# Minibinder variants against a bacterial heme-degrading monooxygenase

The target is a bacterial heme-degrading monooxygenase.

Target sequence: MIVVTNRIPVAEGHEIDFEDRFRERVHLVDQHPGFIRNEVHRPRPMKMDRETGAWSPDPDKQGYYEVKTWWRSFDDFVAWTKSESFREAHRDRPPKEMFAGPNVLEVHEVFTSTDLDV

Starting binder: SNQRTLAEQLLLVLERFQRQHPEHADAIQGFIDAIRAVVAAGRKDEEDRVDILRFKAYDYFWNQLPELAEALFEVGRNH

Co-folded model of the target and the binder:
Amino acid sequence: MIVVTNRIPVAEGHEIDFEDRFRERVHLVDQHPGFIRNEVHRPRPMKMDRETGAWSPDPDKQGYYEVKTWWRSFDDFVAWTKSESFREAHRDRPPKEMFAGPNVLEVHEVFTSTDLDV
Amino acid sequence: SNQRTLAEQLLLVLERFQRQHPEHADAIQGFIDAIRAVVAAGRKDEEDRVDILRFKAYDYFWNQLPELAEALFEVGRNH
């Protein structure tokens, strides 16, 4: 089992439009062979006060959305990236201004899990 | 028949776009270097590691240089 994480630097003020576009397209992946789960994580940058240990929001730190997709195998993920459903999901590109920079994708193998239902 | 490997096809595409797009040359060079490093390592899972780099490059250039992203998609589909 693998997890693919895409770090997407959505530009300030474009969060609602990004989320609306994503909701419309997520169904294009969820029926593909080997798909397990998808989660989209909003950035929630935090800082800790060094003297008190207290946590608070960090408005000066730019965060990334993280789109995480779990696959039964790497081969299943690769097959999806070559499919027509993948092309359809990515054909309509948002304006370049919706993004503060390039996407960065990482692939990890799930080594262990503390709970089968999580 | 002698067909190009996935890595060889990707390097041809990346080198062509690098010449055409000097504003992206450093980012494209980063992917060229990464692909060459995977080939030089000669691991049994080389093709899988190269295909990850193809998709990382596609994803990187999707909102930066769409023409390159489309070329990278086509290499993956045709291989």
């Amino acid at each position: 089992m693998i997890v693919v994480t895409n770090r997407i630097p959505v530009a300030e003020g474009h969060e609602i439009d990004f989320e609306d576009r994503f909701r419309e397209r997520v169904h294009l992946v969820d029926q593909h062979p080997g798909f397990i789960r998808n989660e989209v994580h909003r950035p929630r940058p935090m800082k800790m006060d060094r003297e008190t240990g207290a946590w608070s929001p960090d408005p000066d730190k730019q965060g990334y959305y993280e789109v995480k997709t779990w696959w039964r195998s790497f081969d299943d993920f690769v097959a999806w990236t070559k499919s027509e459903s993948f092309r359809e999901a990515h054909r309509d590109r948002p304006p370049k201004e919706m993004f503060a920079g390039p996407n960065v994708l990482e692939v990890h193998e799930v080594f262990t899990s503390t709970d089968l239902d999580v | 028949s002698n067909q190009r490997t996935l890595a060889e096809q990707l390097l041809l595409v990346l080198e062509r776009f690098q010449r055409q797009h000097p504003e992206h040359a450093d980012a494209i060079q980063g992917f060229i270097d990464a692909i060459r490093a995977v080939v030089a390592a000669g691991r049994k899972d080389e093709e899988d590691r190269v295909d990850i780099l193809r998709f990382k490059a596609y994803d990187y250039f999707w909102n930066q240089l769409p023409e390159l992203a489309e070329a990278l998609f086509e290499v993956g589909r045709n291989h």

All structures and binding changes described here are computed predictions, and none has been checked by experiment.

## 1. A69I

A69I, in binder helix 4, is predicted to bind worse than the starting design, which remains the baseline. Alanine and isoleucine both only graze target R93, while the neighbouring binder E70 loses its salt bridge to that arginine. The added bulk may disturb the charge pair without contributing useful packing.

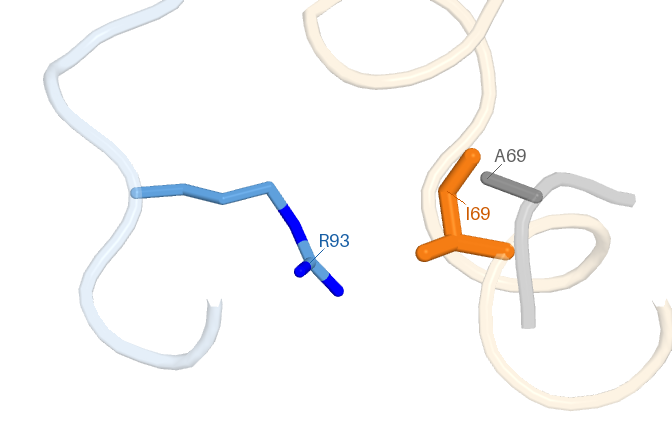
A69I beside target R93, with the old side chain in gray, the new one in orange and target residues in blue. Throughout, dashed lines are the polar contacts of just the one model drawn; some don't hold up in repeat predictions, and the text doesn't count them.

## 2. Y58T

With Y58T in helix 3, predicted affinity decreases. The tyrosine ring rests against target F86, whereas threonine makes no lasting contact, probably because it is too short. Binder W62 also loses its packing with target F99, and binder R77 its salt bridge to target E84. Y58 stays.

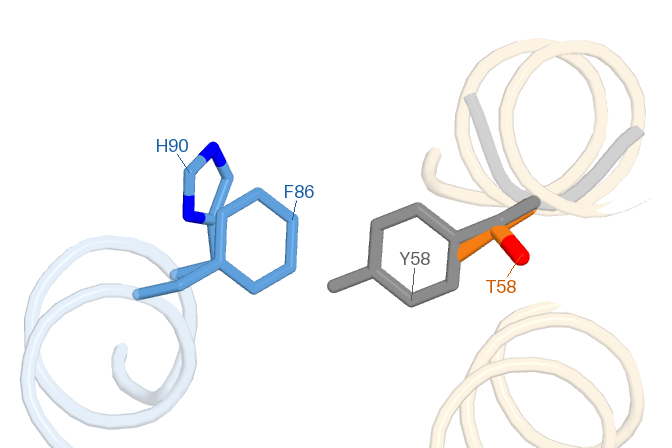
Y58T with target F86 and H90.

## 3. D59P

D59P, in helix 3, ranks about level with the baseline and is not kept. Aspartate hydrogen-bonds to target N6 and lies against N103 and L105, of which proline retains only L105. Binder F55 trades target F86 for F74, and binder D51 loses its salt bridge to target K82. The aspartate's polar contact appears dispensable.

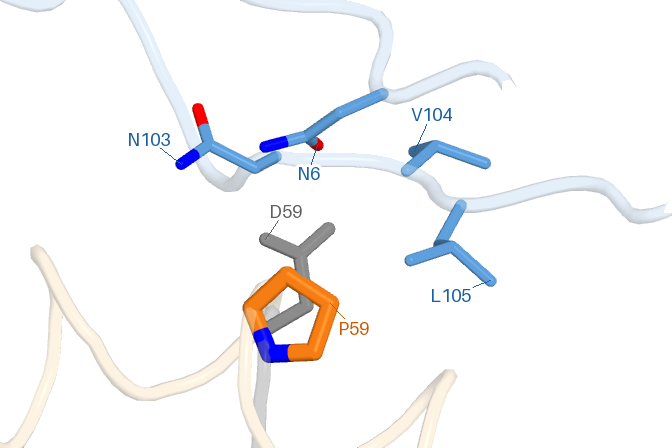
D59P with target N6, N103, V104 and L105.

## 4. D59A

D59A gives a predicted gain and becomes the baseline. Alanine gives up the bond to target N6 but still touches L105, and its backbone hydrogen-bonds to N103. Binder K56 gains a hydrogen bond to the target L105 backbone, although binder D51 loses its salt bridge and binder F55 loses target F86 and L105.

A small, helix-friendly side chain may let the helix settle against the target strand, without the cost of burying a charge or the backbone strain of proline.

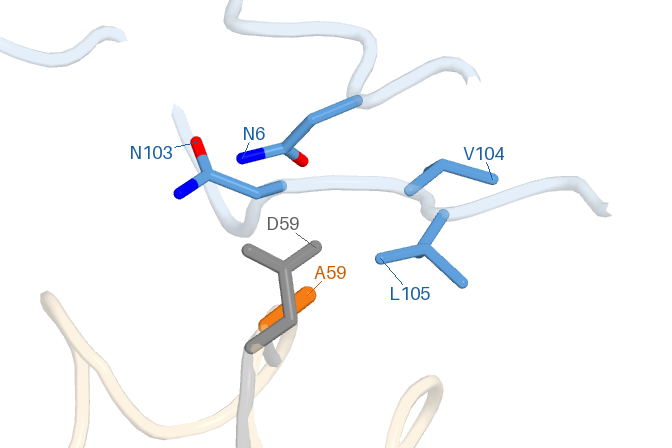
D59A with target N6, N103, V104 and L105.

## 5. Y60T

The helix 3 edit Y60T ranks far worse, so tyrosine stays. Its ring lies against target P102, while threonine only brushes P102 and N103. Binder K56 also loses its hydrogen bond to target L105. New contacts with target T81, K82 and E84 apparently cannot compensate.

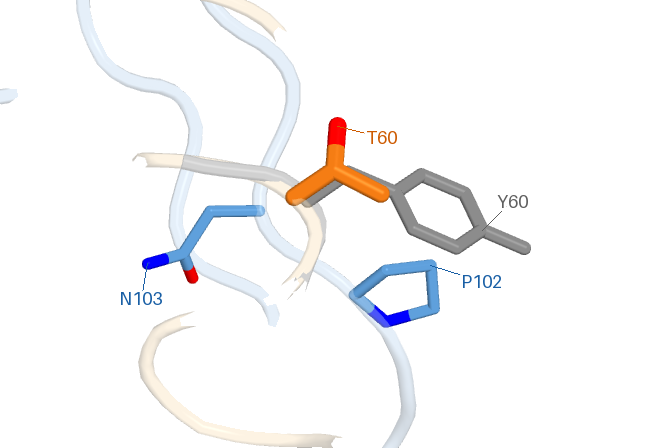
Y60T with target P102 and N103.

## 6. Y60F

Predicted affinity is essentially unchanged by Y60F, and the baseline keeps tyrosine. Phenylalanine also rests on target P102, and no other contact shifts. This suggests that the ring matters and the hydroxyl adds little.

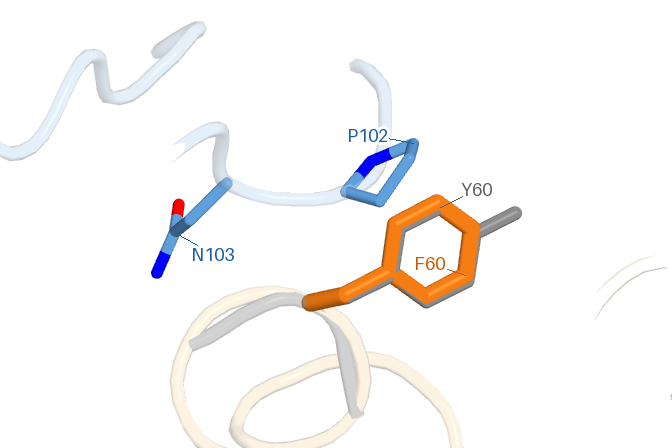
Y60F with target P102 and N103.

## 7. A59N

A59N brings a predicted loss and is dropped. Asparagine restores the hydrogen bond to target N6, and several starting contacts return, but the bonds from binder 59 to target N103 and from binder K56 to target L105 disappear. Both aspartate and asparagine rank below alanine, so reaching N6 seems less valuable than fitting closely along the strand.

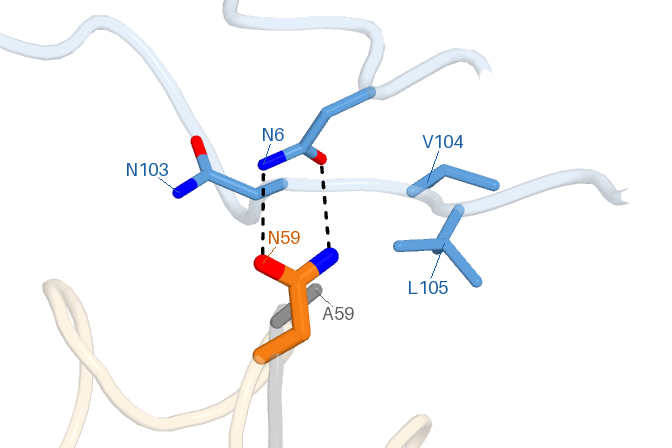
A59N with target N6, N103, V104 and L105.

## 8. F73D

F73D, in helix 4, makes no clear difference to predicted binding and is not adopted. Phenylalanine contacts target F86 and R87, which aspartate scarcely reaches. Binder R77 gains contacts with target T81 and R87, and binder W62 with target H90, perhaps offsetting the missing ring.

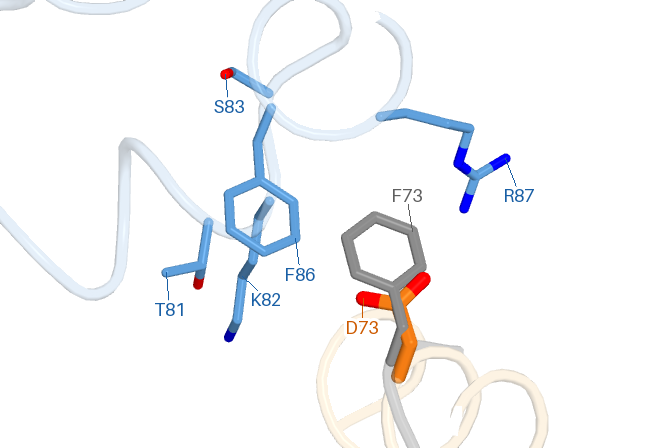
F73D with target T81, K82, S83, F86 and R87.

## 9. E70L

Predicted affinity decreases sharply with E70L in helix 4, and the baseline stands. Glutamate forms salt bridges with target R87 and R93, whereas leucine finds no stable partner. The bond from binder K56 to target L105 also goes. A hydrophobic side chain seems poorly suited to this positively charged patch.

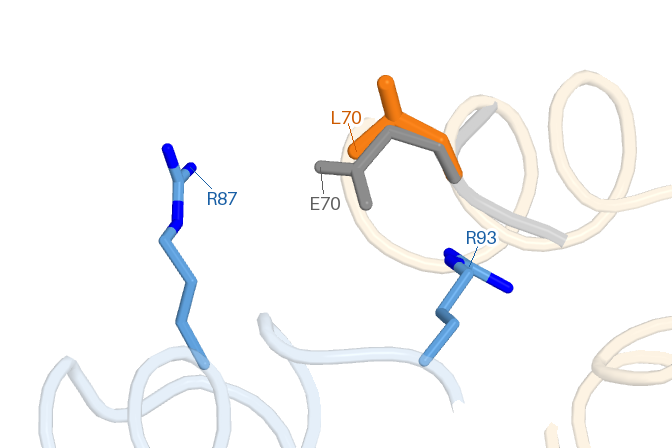
E70L with target R87 and R93.

## 10. Y60E

The Y60E design is predicted to bind far worse and is set aside. Glutamate still touches target P102, and helix 4 even gains contacts with target K82 and E84, so the contacts alone do not explain the result. Together with threonine and phenylalanine, it suggests that the target proline favors a flat aromatic face.

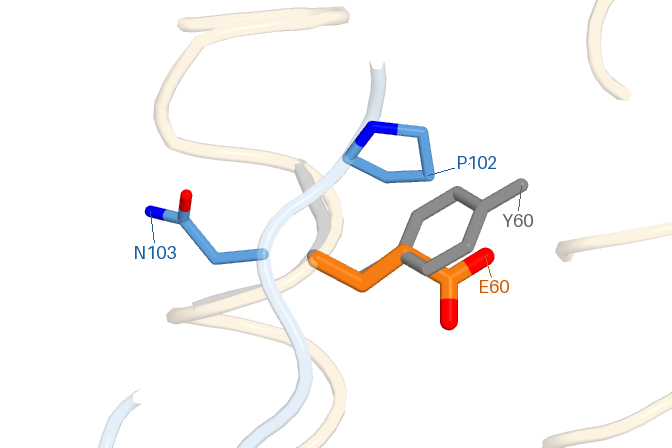
Y60E with target P102 and N103.

## 11. F55R

F55R, in helix 3, produces a large predicted loss and is not kept. Phenylalanine sits among target F77, V78 and T81. The arginine variant cannot be placed reliably on the target, so its contacts are unknown. A plausible cause is the cost of putting a charge into this mostly nonpolar site.

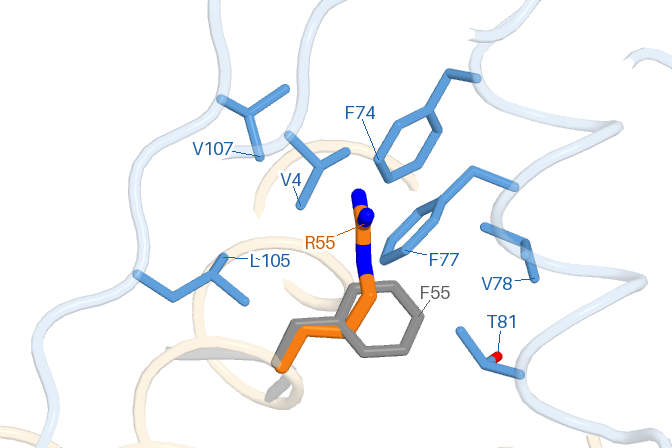
F55R laid onto the baseline's pose, with target V4, F74, F77, V78, T81, L105 and V107.

## 12. I52W

I52W, also in helix 3, ranks worse, leaving isoleucine in place. Tryptophan keeps the contacts with target F74 and V107 and adds F77 and L105. However, binder K56 loses its hydrogen bond, binder D48 leaves target F74, and binder R54 approaches the similarly charged target K82. The large ring may shift the helix out of its preferred position.

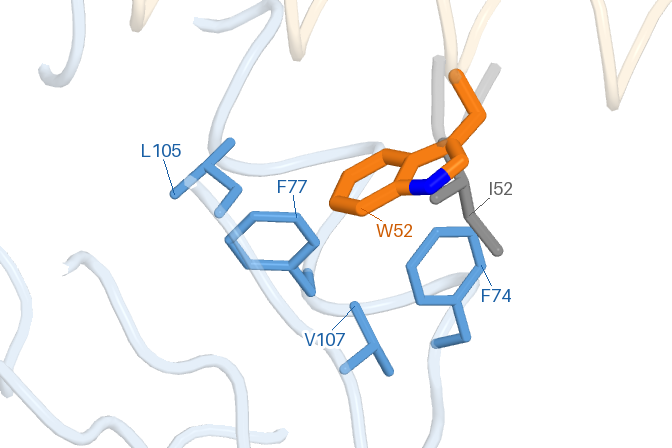
I52W with target F74, F77, L105 and V107.

## 13. E70D

Predicted affinity increases with E70D, which joins D59A in the baseline. Aspartate keeps the salt bridge to target R93 and gives up the one to R87, so the contacts offer no direct explanation. A shorter, less flexible acid may cost less to hold in place while supplying the charge that leucine lacks.

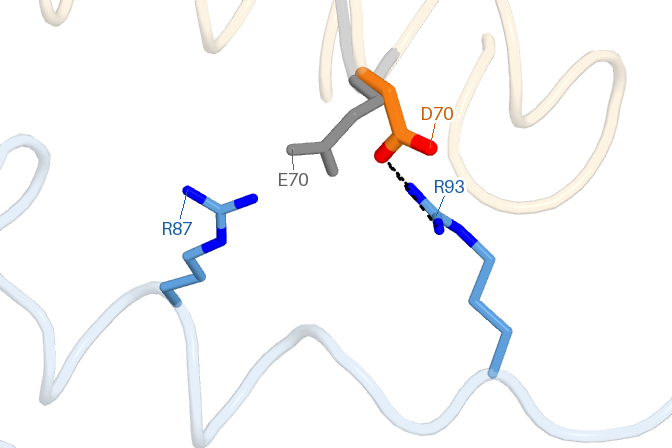
E70D with target R87 and R93.

## 14. D51R

D51R, in helix 3, ranks about the same as the baseline and is not carried forward. Aspartate only skims target F74 and V78. Arginine leans on target F74, and binder I52 gains contact with target V107. Tolerance of a reversed charge suggests that charge matters little here.

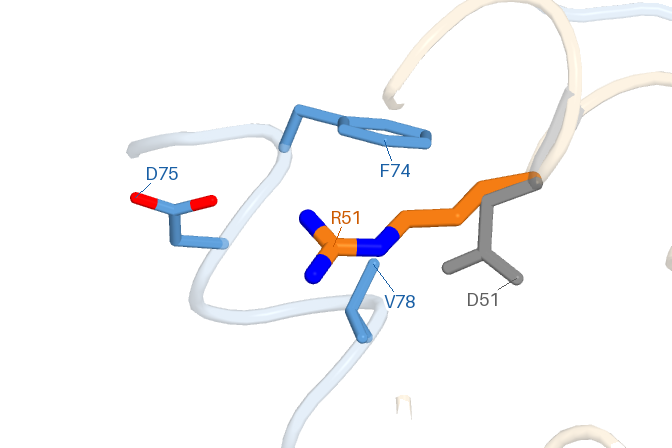
D51R with target F74, D75 and V78.

## 15. F55M

F55M is predicted to bind better and enters the baseline. Phenylalanine at this stage touches target F74, F77, V78 and T81, while methionine keeps F77 and T81 and reaches F86. Binder D51 and I52 gain packing with target V78 and V107, respectively, and binder R54 hydrogen-bonds to target T81. A flexible chain that, unlike arginine, stays nonpolar may fit the site more easily than a rigid ring.

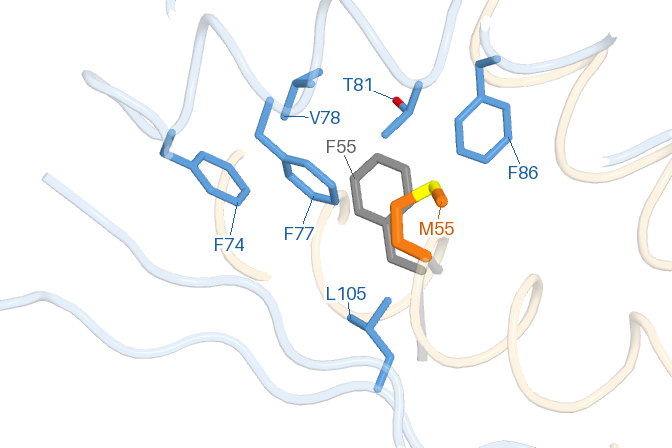
F55M with target F74, F77, V78, T81, F86 and L105.

## 16. D51I

D51I leaves predicted affinity about where it is, and aspartate stays. Both residues contact target F74 and V78. Binder D48 no longer sits near the negative charge of target D75, but binder R54 loses its bond to target T81. These effects may cancel.

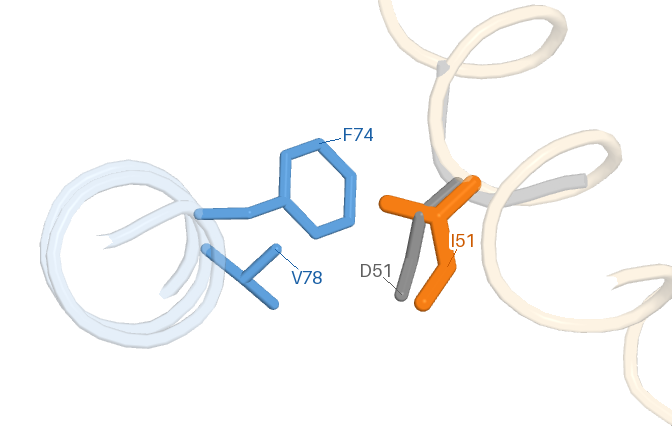
D51I with target F74 and V78.

## What the predictions favor

The best design combines D59A, E70D and F55M. It has a confidently modelled interface and is predicted to bind far better than the start.

Final binder: SNQRTLAEQLLLVLERFQRQHPEHADAIQGFIDAIRAVVAAGRKDEEDRVDILRMKAYAYFWNQLPELADALFEVGRNH

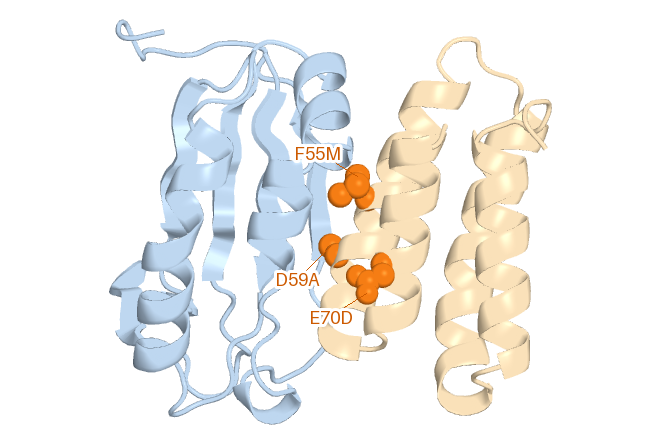
The final complex, with the target in pale blue, the binder in pale orange and side chains that differ from the start as orange spheres.

Binder helix 3 carries most of the interface. The predictions favor a flexible hydrophobic residue at 55, facing target F77, T81 and F86, and a moderately sized one at 52, facing target F74 and V107. They favor small alanine at 59 beside target L105, and aromatic rings at 58 and 60 against target F86 and P102. Binder W62 and N63 pack and hydrogen-bond along the target stretch from H90 to N103, though no edit tests them.

On helix 4, the predictions favor an acid at 70, preferably aspartate, paired with target R93. Binder positions 51 and 73 tolerate the replacements tried.

The edits to avoid, by these predictions, are arginine at 55, threonine or glutamate at 60, and leucine at 70. Smaller predicted losses come from extra bulk at 52 or 69, threonine at 58, and aspartate or asparagine at 59.